User: The target is a tRNA (guanine-N(7)-)-methyltransferase from the Bacteroidota/Chlorobiota group: MGKNKLGRFAENLTFEHVVQPTFTELTQNGLALRGRWNTDFFKRDAPLVLELGCGGGEYTVGLAQLQPEKNYIGVDIKGARIWRGAKTAKELGLHNVGFLRTHVDHILRCFGPQEVSEIWLTFSDPQIGKARKRLTSPLFLARYKEILKPGGLIHLKTDSPLLYEYTLEQIAEHKLPIHEQSDNVYTDLVHRVPPQEQAVLNIRTYYERMWLEEGRTIHYVRFGM

The starting design is a 63-residue minibinder: NEEELEDFKDYYLDLKEYFKEYYEEFGGNPAIKEDFQAFLNSLPEEYREYVSEIDPEFLELFQ

Backbone model:
Amino acid sequence: MGKNKLGRFAENLTFEHVVQPTFTELTQNGLALRGRWNTDFFKRDAPLVLELGCGGGEYTVGLAQLQPEKNYIGVDIKGARIWRGAKTAKELGLHNVGFLRTHVDHILRCFGPQEVSEIWLTFSDPQIGKARKRLTSPLFLARYKEILKPGGLIHLKTDSPLLYEYTLEQIAEHKLPIHEQSDNVYTDLVHRVPPQEQAVLNIRTYYERMWLEEGRTIHYVRFGM
Amino acid sequence: NEEELEDFKDYYLDLKEYFKEYYEEFGGNPAIKEDFQAFLNSLPEEYREYVSEIDPEFLELFQ
């Protein structure tokens, strides 16, 4: 019954690019890599970029391929999702991508002050009726401000008009600068940005393909702290 | 207050899935049992009591 999971767990143990801290470790001293991702994990000084709730890693891996001058960490709590992303990265021979298995509430225990250059929020749960849990809530924005460098960027790409409109309200209330905004990525934004940015926006997950087939609109905003 | 309790319930459900997945991966490994007990012991008494009332079978996996 659990053999697929056991096989994936055994394989995760072989991946040097997968980090799986215990709850005890995070609550007592924080992750040993905190503040040291570039020096100790990547062994390369480059912009550090996070995807929060990375799922199977399609966006994390896609970004790493298209922008090899940056270092990427996909964060997700599910081991099977981490396994998929880590396996894909290994099969592609990527050295600028890693995965962190933890709850997003723990990111201050995992990343140091001003350590992160960019954060991607790709198709995160809109948390209908639970605004405090949204990844663009005031709580999460405060956490991002602690770990983002000055001039750091947050990207939201979502199929949820609720989350998109909520995020715009939070940006306005906190007086945060908007650097790019589109109500419809594929009928507007991709047609007016440079080719490299088009390639980034065209990274598509399995679920996004399904939503586009259903006629859903994909929204995007890029903003600072 | 009520918002703090609702935040805890949601956090607990997320951590429950995290520990459930680890249990499926490790079985009864003592290290996972110890980590789950550390999580429970970190909770205020009222939240620990709440978990014990709603989820006794899940807690038994880590005994």

What is the site like?

Model: The target presents basic side chains (K5, K78, R101, K130, R132, K133), histidines H103 and H106, and hydrophobic residues including F9, F23 and I77. The binder's first helix runs along most of this surface, while its second meets target T22, F23 and T24. Structures and binding effects alike are computed rather than measured, and may be mistaken.

User: Each step modifies the best design so far, the parent. Is the substitution E21I predicted to raise, lower or preserve binding?

Model: It is predicted to lower it. Binder E21, on the first helix, forms a salt bridge with target R101, lies against K78 and hydrogen-bonds to the backbone of G79 and A80. Isoleucine reaches target F9, which probably cannot repay those polar losses.

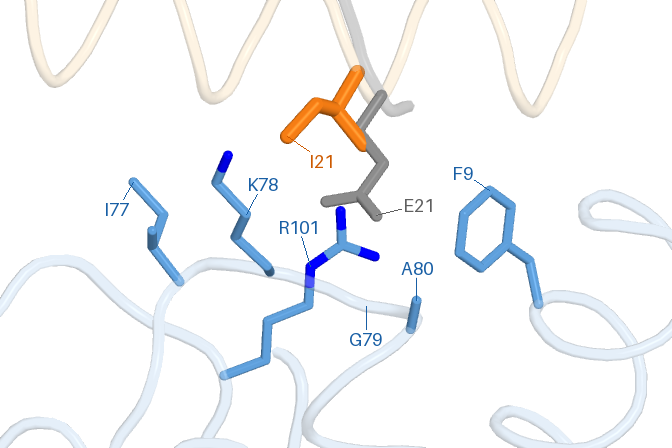
E21I, with the old side chain gray, the new one orange, and target F9, K78, G79, A80 and R101 blue. Only one of the repeated predictions is pictured each time, with dashes for its possible hydrogen bonds; a bond that most other predictions lack is treated as absent in the text.

User: Is the L15P variant predicted to be the better binder?

Model: No, far worse. Binder L15 rests against target H103, and the variant has no reliable placement. Proline lacks a backbone amide hydrogen and likely disrupts the first helix.

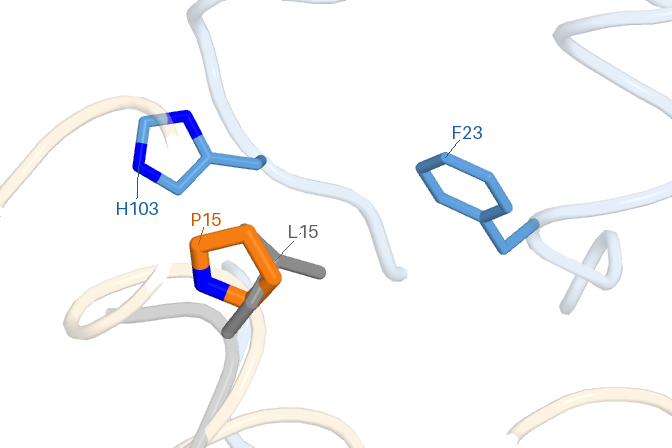
L15P laid onto the parent's pose, beside target F23 and H103.

User: Does D35L show enhanced predicted affinity over the parent?

Model: No, greatly diminished. Binder D35, on the second helix, touches target T22 and F23 and hydrogen-bonds to the backbone of F23 and T24 and the T24 side chain. Leucine cannot make these bonds, which may explain why the variant's position is uncertain.

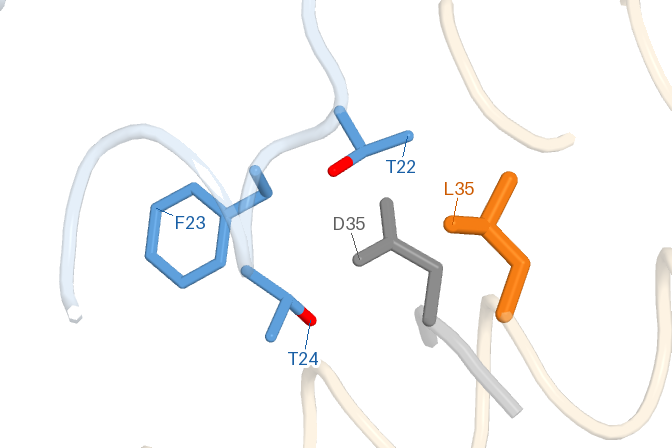
D35L beside target T22, F23 and T24.

User: Is D14F expected to retain less affinity than the parent?

Model: Yes, far less. Binder D14, on the first helix, hydrogen-bonds to target H103 and pairs with K133. No dependable binding mode emerges with phenylalanine, plausibly because a bulky, uncharged ring serves neither partner in that way.

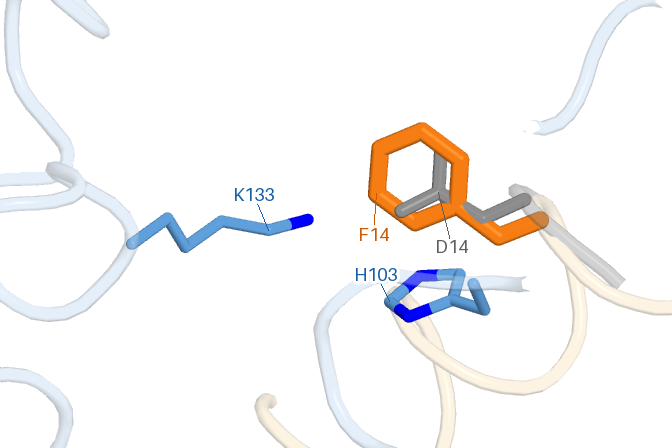
D14F beside target H103 and K133.

User: Does S42F strengthen the binder's modelled hold?

Model: No, it stays roughly where it was. Binder S42, on the second helix, only grazes target F23. Phenylalanine lies against target F23 and T27 without evident benefit, so serine stays.

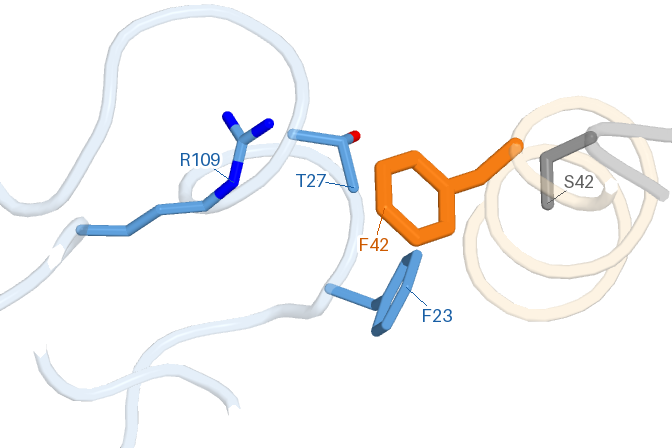
S42F beside target F23, T27 and R109.

User: Does D10E raise, lower or preserve predicted binding?

Model: It preserves it. Binder D10, on the first helix, touches target K130 and K133 and forms a salt bridge with K130. Glutamate keeps only the K133 contact, suggesting that this bridge is dispensable. The parent is unchanged.

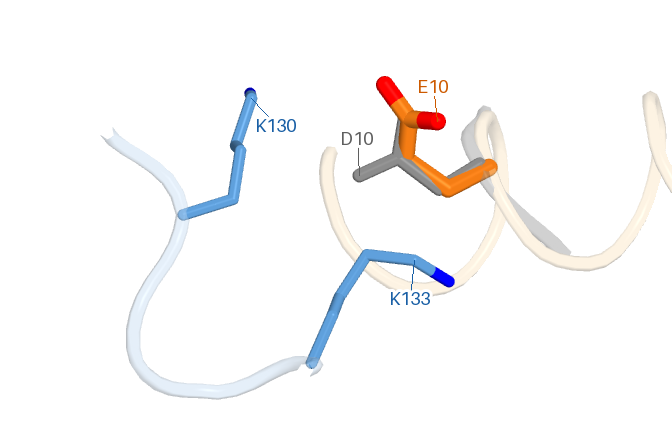
D10E beside target K130 and K133.

User: Is the E21R variant the better binder here?

Model: No, it is predicted worse. Like isoleucine, arginine meets target F9 but gives up glutamate's backbone hydrogen bonds and bridge to target R101. It also brings positive charge near target K5, though the shared losses are the simpler explanation for both results.

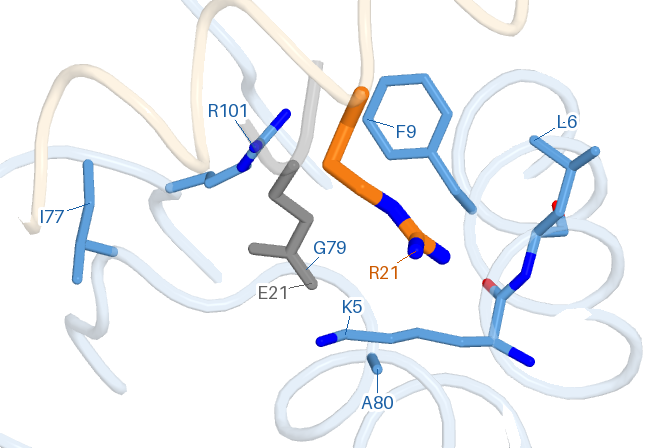
E21R beside target K5, F9, G79, A80 and R101.

User: Does A38V enhance affinity over the parent?

Model: Yes, predicted affinity is enhanced. Binder A38, on the second helix, scarcely reaches target F23 and T24. Valine settles against T24, probably filling a small gap with its extra methyl groups. A38V is carried forward.

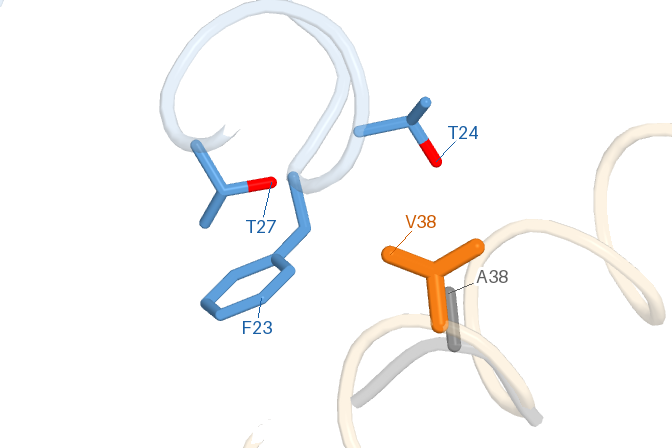
A38V beside target F23, T24 and T27.

User: Does F39D retain less affinity than this parent?

Model: Yes, it is predicted to retain far less. Binder F39, on the second helix, leans on target F23, and the variant cannot be placed with confidence. Aspartate likely removes hydrophobic packing and puts a charge where shedding water is costly.

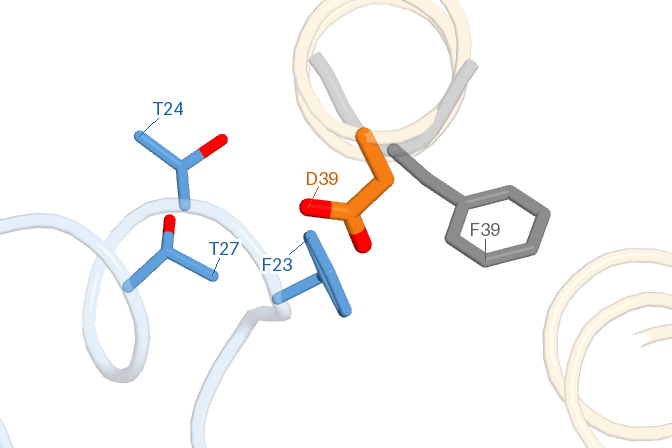
F39D laid onto the parent's pose, beside target F23, T24 and T27.

User: Does L15M strengthen the hold on the target?

Model: Yes, it strengthens modelled binding. Where leucine contacts target H103, methionine also reaches F23 and H106. Its longer, flexible side chain seems to fit the space among these rings. Elsewhere, binder E21 gains a hydrogen bond to the target A80 backbone, and binder E3 loses packing against target R132. L15M joins the parent.

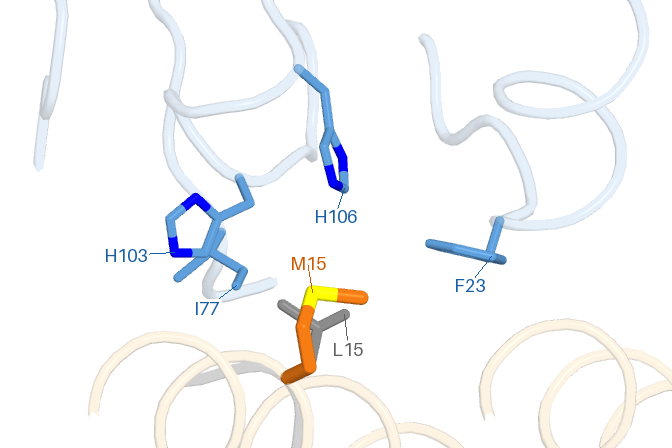
L15M beside target F23, I77, H103 and H106.

User: Does Y22R raise, lower or preserve binding?

Model: It raises predicted binding. Binder Y22, on the first helix, lies against target F9 and R101, whereas arginine hydrogen-bonds to target Q20. That bond may help, but the contacts do not fully explain the gain: arginine sits near the like-charged R101, and binder Y18 and E21 lose hydrogen bonds to the backbone of target P21 and A80, respectively. Y22R is kept.

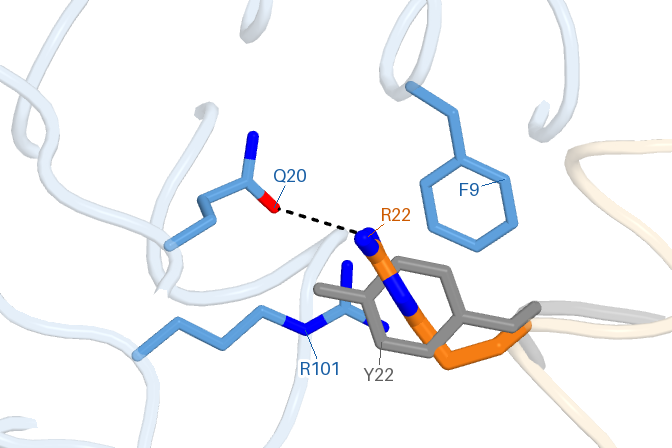
Y22R beside target F9, Q20 and R101.

User: Is the Q63S variant predicted to bind better?

Model: No, comparably. Neither residue at the binder's C-terminus has a lasting contact with the target. Contacts shift elsewhere, including loss of the bridge from binder E3 to target R132, with no clear net effect. Q63 stays.

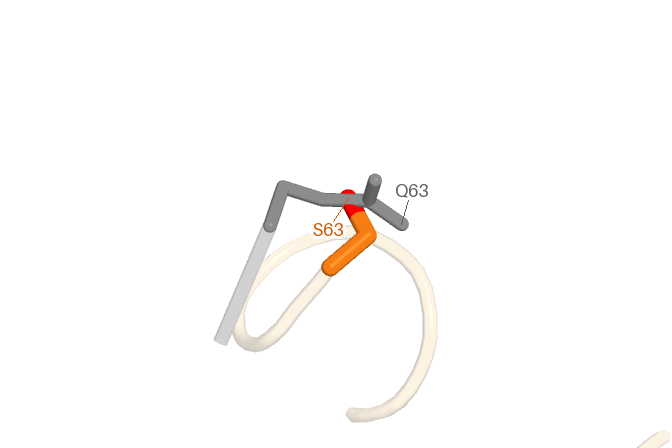
Q63S, with no target residue close enough to draw.

User: Does D14E show enhanced affinity?

Model: No, computed affinity is comparable. Glutamate keeps the hydrogen bond and packing with target H103 but loses the bridge to K133. Together with D14F, this suggests that the polar contact with H103 matters more than the bridge. D14 stays.

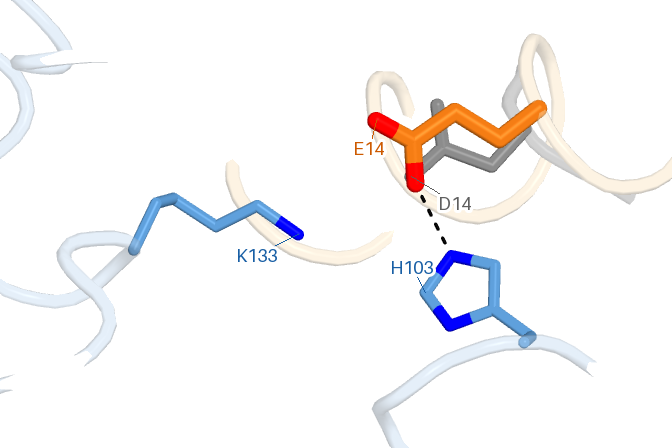
D14E beside target H103 and K133.

User: Does K16V retain less affinity than the parent?

Model: Yes, it is predicted to retain less. Neither residue at this first-helix position steadily touches the target, although binder E21 loses its packing against target K78. The contacts leave the cause unclear, but valine's branched side chain may suit the helix poorly.

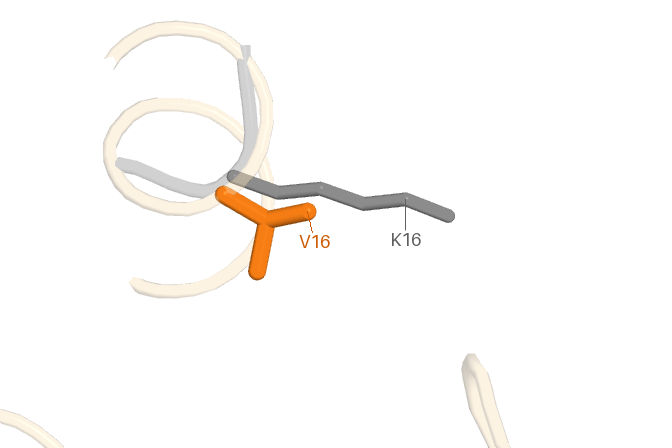
K16V, with no target residue close enough to draw.

User: Does D10E strengthen binding on the current parent?

Model: No, predicted binding again stays about level. This time glutamate keeps aspartate's contacts with target K130 and K133, including the K130 bridge, and binder E21 gains a bridge to target K78. Either acid appears adequate, and D10 stays.

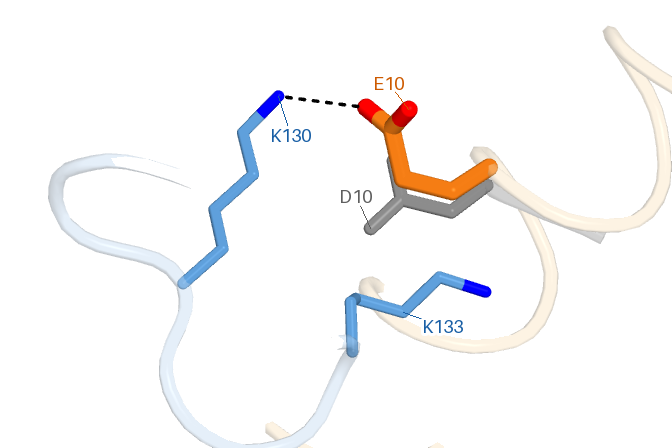
D10E beside target K130 and K133.

User: Does N1S raise, lower or preserve binding?

Model: It is expected to preserve it. The binder's N-terminus makes no persistent target contact with either residue. Binder Y18 regains its hydrogen bond to the target P21 backbone, as it does with Q63S, D14E and the latest D10E, each time without clear benefit. N1 stays.

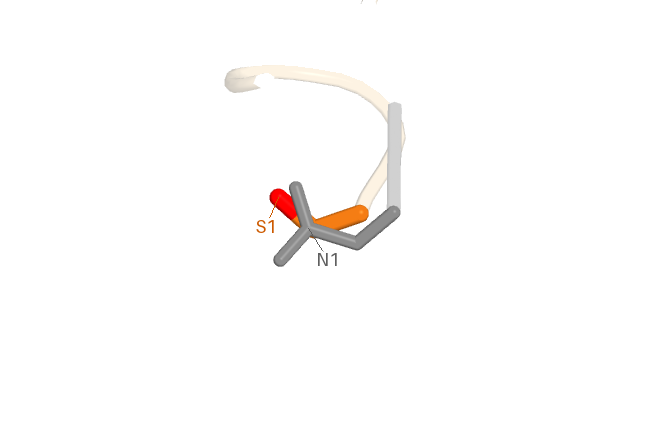
N1S, with no target residue close enough to draw.

User: Is the F39W variant predicted to be the better binder?

Model: No, worse. Tryptophan still rests on target F23, but binder M15 loses its own contact with that ring. The larger side chain may disturb their shared packing, so F39 stays.

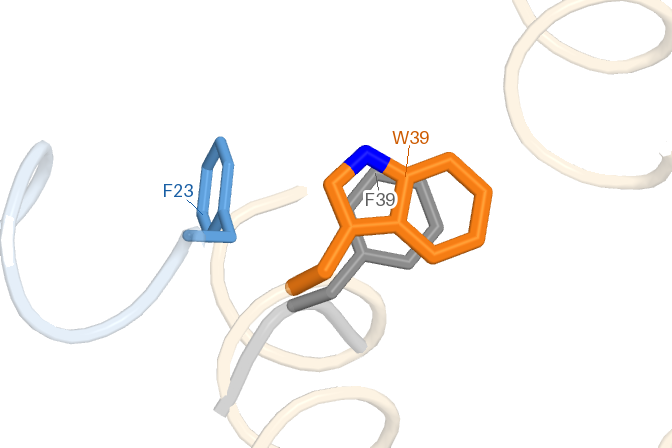
F39W beside target F23.

User: Which design comes out best overall?

Model: A38V/L15M/Y22R, which has a confidently modelled interface and is predicted to bind far better than the start: NEEELEDFKDYYLDMKEYFKERYEEFGGNPAIKEDFQVFLNSLPEEYREYVSEIDPEFLELFQ

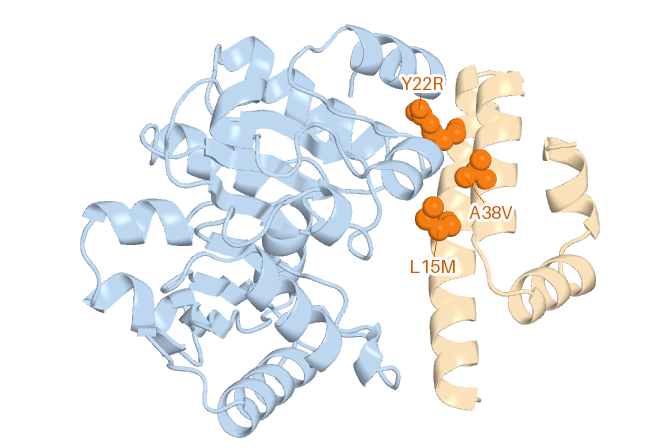
The final complex, with the target pale blue, the binder pale orange and the side chains of A38V/L15M/Y22R as orange spheres.

User: What does this target want from a binder?

Model: The predictions favor an acidic first helix facing the target's lysines and arginines. Binder position 21 does best with glutamate, which engages target R101 and the backbone around G79. Position 14 suits either acid for bonding to target H103, and position 10 also accepts either. Position 22 is an exception, preferring arginine, which reaches target Q20, over tyrosine.

Around target F23 and T24, they favor closely fitted side chains on the binder: methionine at 15, valine at 38 and phenylalanine at 39, with aspartate at 35 hydrogen-bonding to the target backbone. Extra bulk alone is no advantage, since phenylalanine at 42 brings no gain and tryptophan at 39 does worse.

They disfavor trading the binder's acids at 14, 21 or 35 for hydrophobic residues, reversing the charge at 21, or placing an acid at 39. They also disfavor proline at 15 and valine at 16, which suggests protecting the helix even where it does not touch the target.